Biochemist: What is the target, and where does the binder sit?

Structural biologist: It is a DUF3168 domain-containing protein from Rhodoplanes roseus. The site is a face of beta strands and neighboring loops, mixing hydrophobic, polar and charged side chains.

Biochemist: The target sequence is: MAAKSRSRSRKRSNRPMSDGLAVQLQTAVVARLRAAPAVVALCPADQIVDRSSRPETDVLVVVGEDQIVREDVTLADNYMHAFITLHLWHKAEDLRLVKNLADAVRSALRSGVTIGGGEVSQWRFQGSRFLRDPGGEYAHAVVTFESLIAEAVS

The starting design, a 69-residue minibinder, is: FEVDFDFELDGTIEELERRLNRYQAAYPELLAETADEDLSEEEKQEIYEEWIEAIENVQIALILARRRQ

Predicted structure:
């Protein structure tokens, strides 16, 4: 049993904030994609991650940092507009696999995800962009979704 | 490399559309400059990722601006 020697926890209150939604969305998206047969057929489940920013394998799906922005059109302050960006990488000379992977990802996420910290609604696919990295070894797709989140009031 | 990586999320729809077009049009310049320079692969990837982030931020700002209209 290891004791934590970082002694500031007893002197400060550290309450959960809206940053919990960003992690919850990432986790839910990763889990959905890892469970989707069409996605896993193109990208093994252990190559669907939420923490890597650069490709080191032949194929990789990174669920990137989501952006949470307050919804300005309501009077309630518990609504958030979330943008979820995925980065798909395939070490190849053409874009065929990464385009097929983007289609599989779009299909797997068509109805959105569920999180405990709020109600996810108005989920929609915003678009895909297909590129190559500067070294030319990797095809790259940037896939973006958006949703509205009504944050749970504790 | 001449693209201004402005990470602010506000502006009029017209301003954001012009900025997005400018950023997107910079892709050939980005490729040429990273190919012509004595940069490490890590440095090239960092420049590329900054450009991608700039594009993503402007796209988000534009979507939000259009929904508030």
């Amino acid at each position: 049993m290891a004791a934590k020697s970082r002694s500031r926890s007893r002197k400060r209150s550290n309450r959960p904030m809206s940053d919990g939604l960003a992690v919850q969305l990432q986790t839910a998206v990763v889990a959905r994609l890892r469970a989707a047969p069409a996605v896993v057929a193109l990208c093994p489940a252990d190559q669907i991650v939420d923490r890597s920013s650069r490709p080191e394998t032949d194929v990789l799906v990174v669920v990137g940092e989501d952006q949470i922005v307050r919804e300005d059109v309501t009077l309630a302050d518990n609504y958030m507009h979330a943008f979820i960006t995925l980065h798909l990488w395939h070490k190849a000379e053409d874009l065929r696999l990464v385009k097929n992977l983007a289609d599989a990802v779009r299909s797997a996420l068509r109805s959105g995800v569920t999180i405990g910290g709020g109600e996810v609604s108005q989920w929609r696919f915003q678009g895909s962009r297909f590129l190559r990295d500067p070294g030319g070894e990797y095809a790259h797709a940037v896939v973006t979704f958006e949703s509205l989140i009504a944050e749970a009031v504790s | 490399f001449e693209v201004d990586f402005d990470f602010e999320l506000d502006g009029t729809i017209e301003e954001l559309e012009r900025r997005l077009n400018r950023y997107q049009a910079a892709y050939p310049e980005l490729l040429a400059e990273t190919a012509d320079e004595d940069l490490s692969e890590e440095e090239k990837q960092e420049i590329y990722e900054e450009w991608i982030e700039a594009i993503e931020n402007v796209q988000i700002a534009l979507i939000l601006a259009r929904r508030r209209q």

How do they meet?

Structural biologist: The binder's second helix lies across the strands. Its Y48, W51 and I52 cover a patch formed by target W89, L131, H140 and V142, while its I60, I63 and L64 gather around target F83. The first helix reaches the loop carrying target P134. All structures and outcomes here are model-based predictions, untested by experiment.

Biochemist: What does E42R do in the second helix?

Structural biologist: It is predicted to be neutral. Glutamate and arginine both only graze target R54, which may be why reversing the charge matters so little. The starting design remains the current lead.

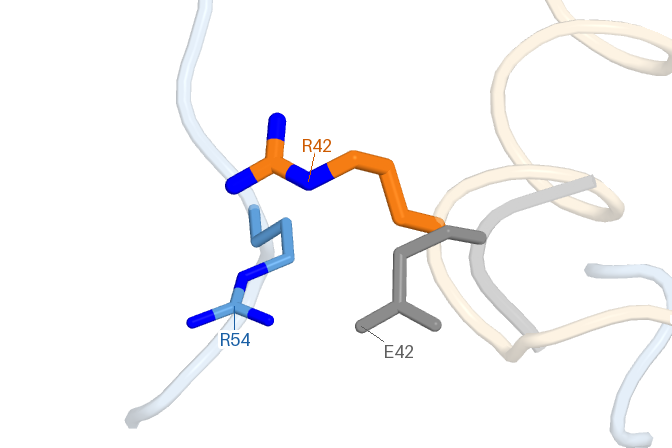
Binder E42R beside target R54, with the old side chain gray, the new one orange and target residues blue. Each close-up shows one of several predicted models, with close polar atoms joined by dashes; the text follows the consensus of the predictions, so the two can differ.

Biochemist: And E56P with R68Q, in the same helix?

Structural biologist: Predicted affinity falls, and the pair is dropped. Binder E56 had hydrogen bonded to target H87 and rested against V142, while binder R68 formed a salt bridge with target D72. The mutant cannot be placed reliably, so its contacts are unknown. A mid-helix proline plausibly disturbs the backbone, but either replacement could contribute.

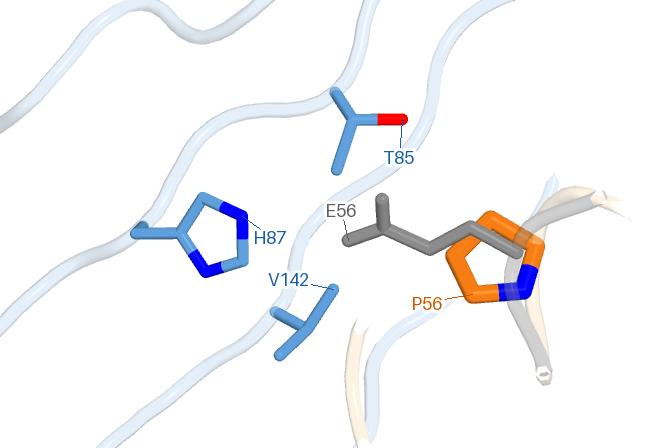
Binder E56P with target T85, H87 and V142.

Biochemist: What about Q45H with E56N?

Structural biologist: This mutant scores above the starting design and becomes the current lead. Histidine keeps the glutamine's contact with target R54 and adds W89, a reasonable partner for a flat ring. Asparagine gives up the hydrogen bond to target H87 and only brushes T85 and V142. The binder also shifts, bringing its I52 against target L131 and its I60 away from target Q67, so the gain has no single clear source.

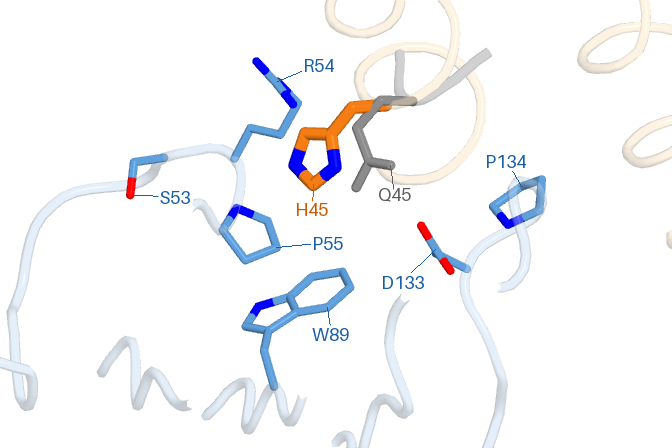
Binder Q45H with target S53, R54, P55, W89, D133 and P134.

Biochemist: How does E49M with R67Q compare with that?

Structural biologist: Predicted affinity rises sharply, and both replacements join the current lead. Binder E49 hardly reached target W89, whereas methionine lies against both W89 and H87, where a flexible nonpolar chain suits the ring faces. Binder R67 had a hydrogen bond to target H81 and a salt bridge with E146, but sat near the positive R124. Glutamine keeps a hydrogen bond to E146 without that like-charge encounter. Better packing and less repulsion may both help.

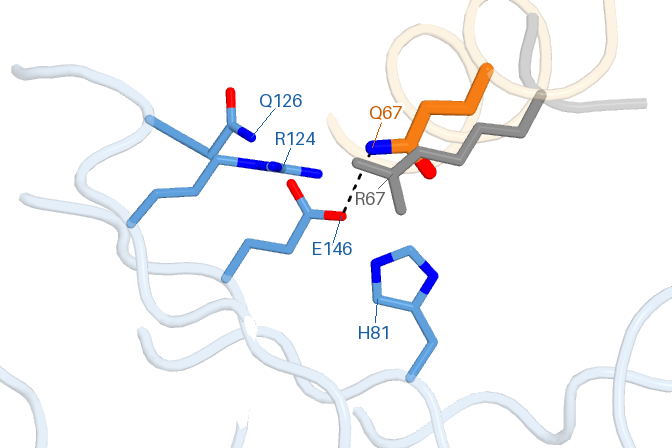
Binder R67Q with target H81, R124, Q126 and E146.

Biochemist: What happens with F1V and L31M?

Structural biologist: The mutant scores level with the current lead and is not kept. Binder position 1, in the N-terminal loop, has no lasting target contact either way. In the first helix, methionine meets target P134 as leucine did, despite a shift in pose, so either nonpolar chain seems adequate.

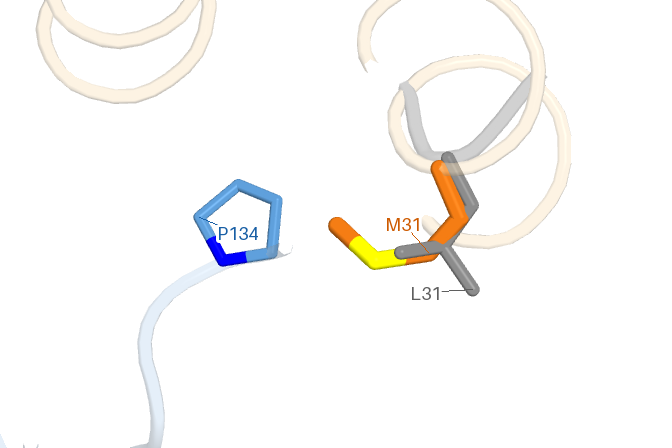
Binder L31M near target P134, with the old binder overlaid on the new pose.

Biochemist: And H45Q together with Q67R?

Structural biologist: That is computed to be unfavorable, so H45 and Q67 stay in the binder. Glutamine at 45 still touches target R54 but loses W89. Arginine at 67 trades the hydrogen bond to target E146 for a salt bridge, and again sits near R124. This supports the value of at least one of the earlier replacements, without showing which.

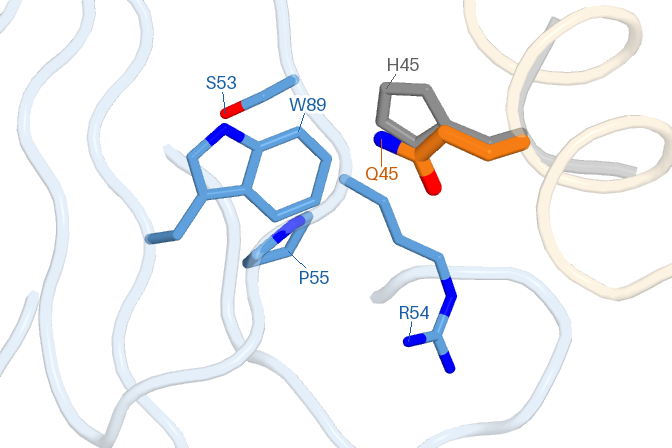
Binder H45Q with target S53, R54, P55 and W89.

Biochemist: What comes of T34Y with Y48E?

Structural biologist: The pair is predicted to destabilize the complex greatly and is discarded. Binder Y48 had nestled among target W89, D133, P134 and H140, hydrogen bonding to H140. Glutamate retains only P134 and puts a negative charge near D133. Tyrosine at 34 loses the threonine's contact with P134. As the pose shifts, binder W51 leaves target L131 and binder I52 leaves target V142. Losing the ring at 48 looks like the main cause, though it is not changed alone.

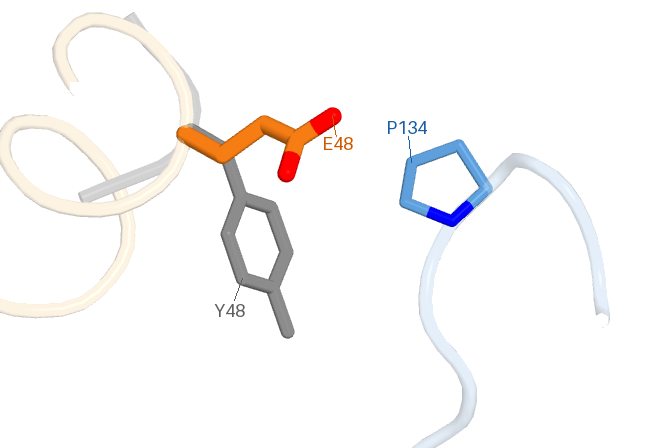
Binder Y48E near target P134, with the old binder overlaid on the new pose.

Biochemist: How about E41P and Q67E?

Structural biologist: Predicted affinity holds steady, and the current lead stands. Proline at 41 rests against target R54, which glutamate only skimmed. Glutamate at 67 gains a hydrogen bond to target H81 and a salt bridge with R124, but lies near the negative E146. With opposite charges flanking this position, a charged side chain seems to meet both attraction and repulsion.

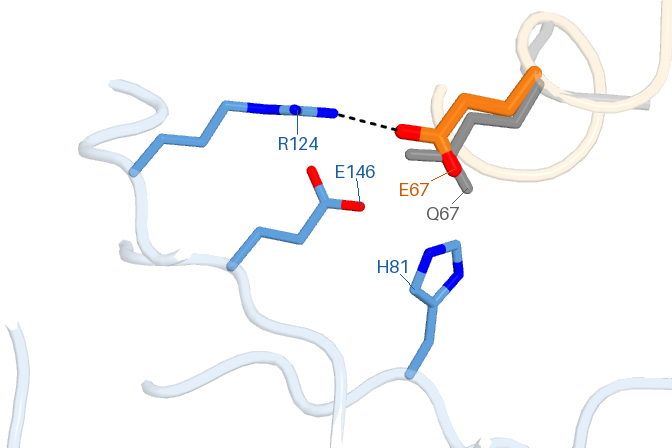
Binder Q67E with target H81, R124 and E146, the old binder overlaid on the new pose.

Biochemist: What does E42D do by itself?

Structural biologist: It is computed to be neutral and is left out. In the current lead, binder E42 forms a salt bridge with target R54 while lying near target E56. The shorter aspartate keeps the bridge and avoids that acidic neighbor, with no evident benefit.

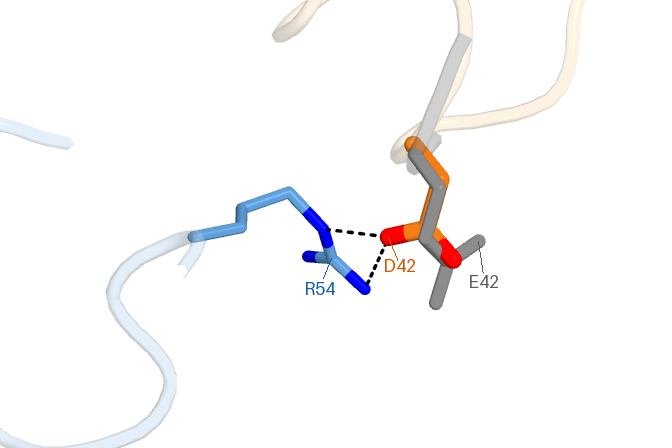
Binder E42D beside target R54.

Biochemist: And Q59M with R68K?

Structural biologist: This scores about the same, so neither is adopted. Binder Q59 hydrogen bonds to target R129, and methionine lies against that arginine instead, perhaps exchanging one modest interaction for another. Binder position 68 now has no persistent target partner as either arginine or lysine.

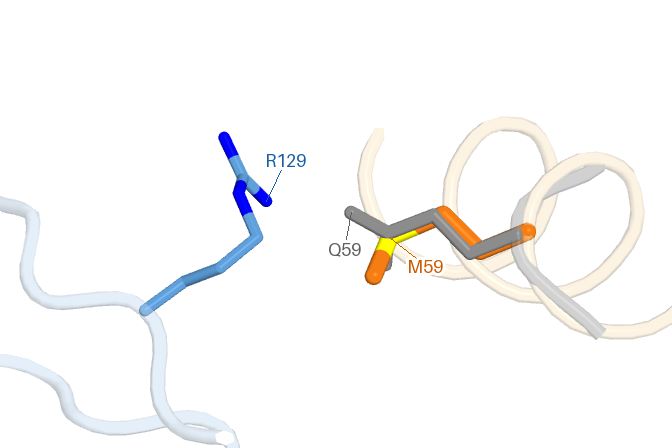
Binder Q59M beside target R129.

Biochemist: What about F1N and E2R?

Structural biologist: Predicted affinity is essentially unchanged, and the current lead stays. Both positions are in the binder's N-terminal loop, and neither engages the target steadily before or after, which fits their tolerance of such different chemistry.

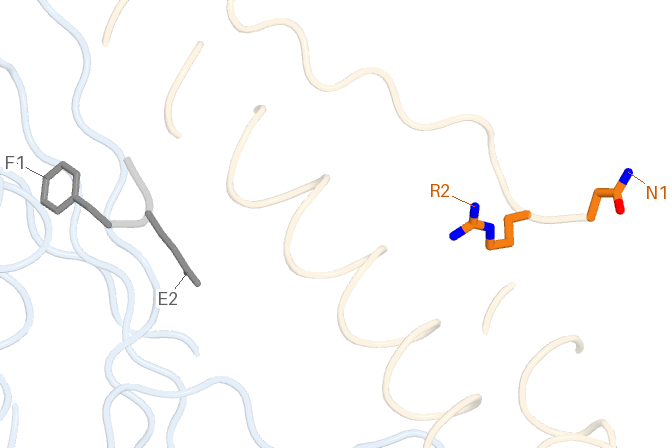
Binder F1N and E2R, the old binder overlaid on the new pose, with no target residue close enough to draw.

Biochemist: How does F7L with Q59E fare?

Structural biologist: It is predicted to be neutral and is not carried forward. Binder loop position 7 has no regular target contact as either residue. Glutamate at 59 turns the hydrogen bond with target R129 into a salt bridge, but the complementary charge brings no net gain in this mutant.

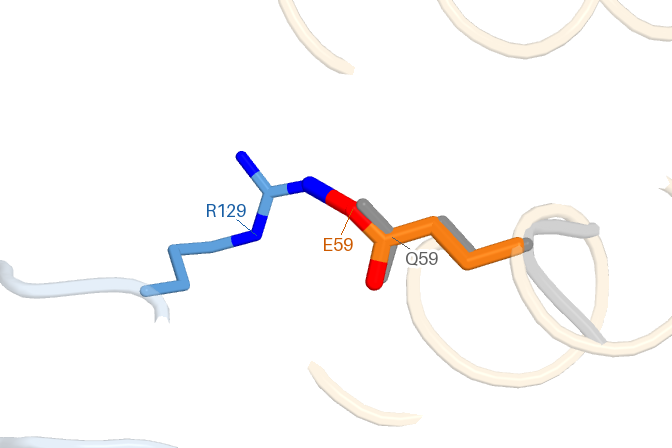
Binder Q59E beside target R129.

Biochemist: And F7Y with R68Q?

Structural biologist: The mutant scores alongside the current lead, which is retained. Neither binder position holds a target contact, before or after. Binder I52 slips off target V142 at no apparent cost. Since R68Q is tolerated here, proline becomes the likelier culprit in the earlier E56P mutant, although R68 had a salt bridge in that background.

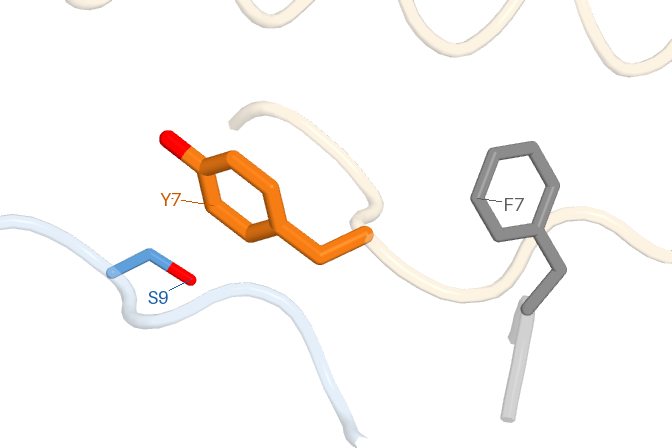
Binder F7Y near target S9, with the old binder overlaid on the new pose.

Biochemist: What is the effect of E2D and E41L?

Structural biologist: Predicted affinity hardly moves, and both are set aside. Binder position 2 still lacks a steady partner. Leucine at 41 leans on target R54 more than glutamate did, and binder H45 picks up target S53, while binder I52 loses target V142. As with proline at 41, closer contact with R54 yields no overall advantage.

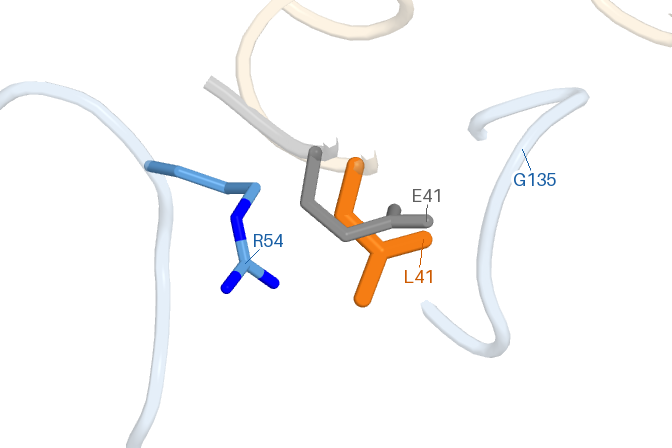
Binder E41L with target R54 and G135.

Biochemist: What about F1Y with Y27R?

Structural biologist: The pair is computed to be neutral, leaving the current lead in place. Binder position 1 again makes no lasting contact. In the first helix, Y27 is only just in reach of target R132, and arginine hydrogen bonds to that residue's backbone in a shifted pose. The contacts do not explain why this bond adds nothing.

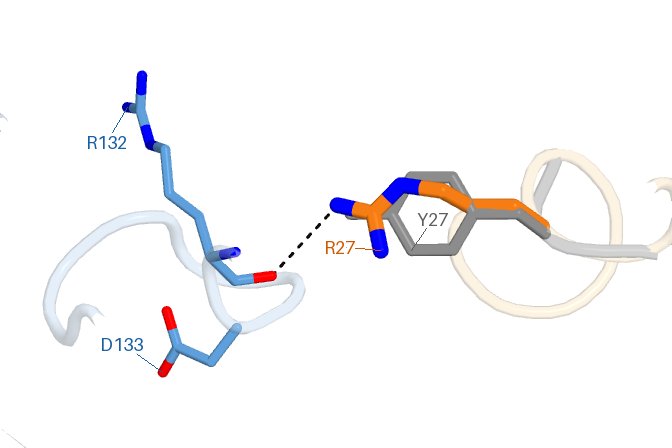
Binder Y27R with target R132 and D133, the old binder overlaid on the new pose.

Biochemist: And V3I with F5M?

Structural biologist: They score on a par with the current lead and are not kept. Both exchange one nonpolar side chain for another in the binder's N-terminal loop, with no stable target contact gained or lost.

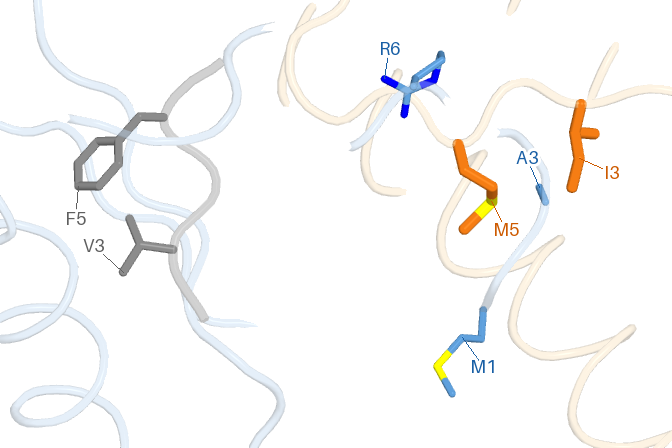
Binder F5M and V3I with target M1, A3 and R6, the old binder overlaid on the new pose.

Biochemist: What does Q59D do by itself?

Structural biologist: It is predicted to be beneficial and enters the current lead. Aspartate replaces the hydrogen bond to target R129 with a salt bridge. Binder N56 also gains a hydrogen bond to target T144 and binder L30 meets target P134, while binder I52 loses target V142. Glutamate made the bridge without a gain, albeit alongside F7L, so charge is probably only part of the reason. The shorter side chain may let the helices settle more favorably.

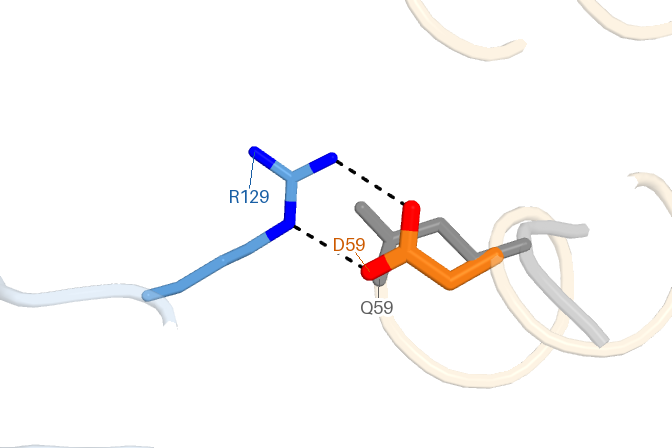
Binder Q59D beside target R129.

Biochemist: Which design is best overall?

Structural biologist: The one carrying Q45H, E49M, E56N, Q59D and R67Q. It scores far above the start, with a confidently predicted interface.

Its sequence is: FEVDFDFELDGTIEELERRLNRYQAAYPELLAETADEDLSEEEKHEIYMEWIEAINNVDIALILARQRQ

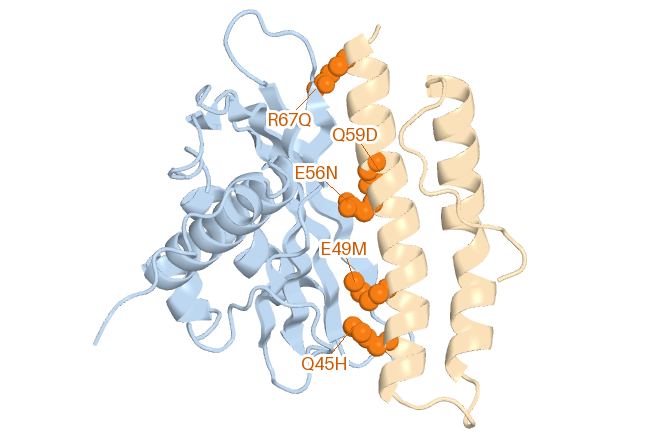
The final complex, with the target pale blue, the binder pale orange and side chains that differ from the start as orange spheres.

Biochemist: So what does this target want from a binder?

Structural biologist: The predictions favor a helix with an aromatic and nonpolar core: binder Y48 among target W89, P134 and H140, with binder H45 and M49 also covering W89. Binder W51 and I52 meet target L131, and binder I60, L64 and I63 surround target F83, though these five are never varied. Binder L30, L31 and T34 enclose target P134.

At the polar positions, the favored design has a small neutral amide at binder 56 for target T85 and T144, a short acid at binder 59 for target R129, and glutamine at binder 67 for target E146. Only the aspartate's benefit is isolated. The tested replacements in the N-terminal loop and at binder 27, 41 and 42 make little difference.

Judging from paired replacements, the predictions argue against proline at binder 56, arginine at 67 beside target R124, and especially an acid in place of the ring at 48.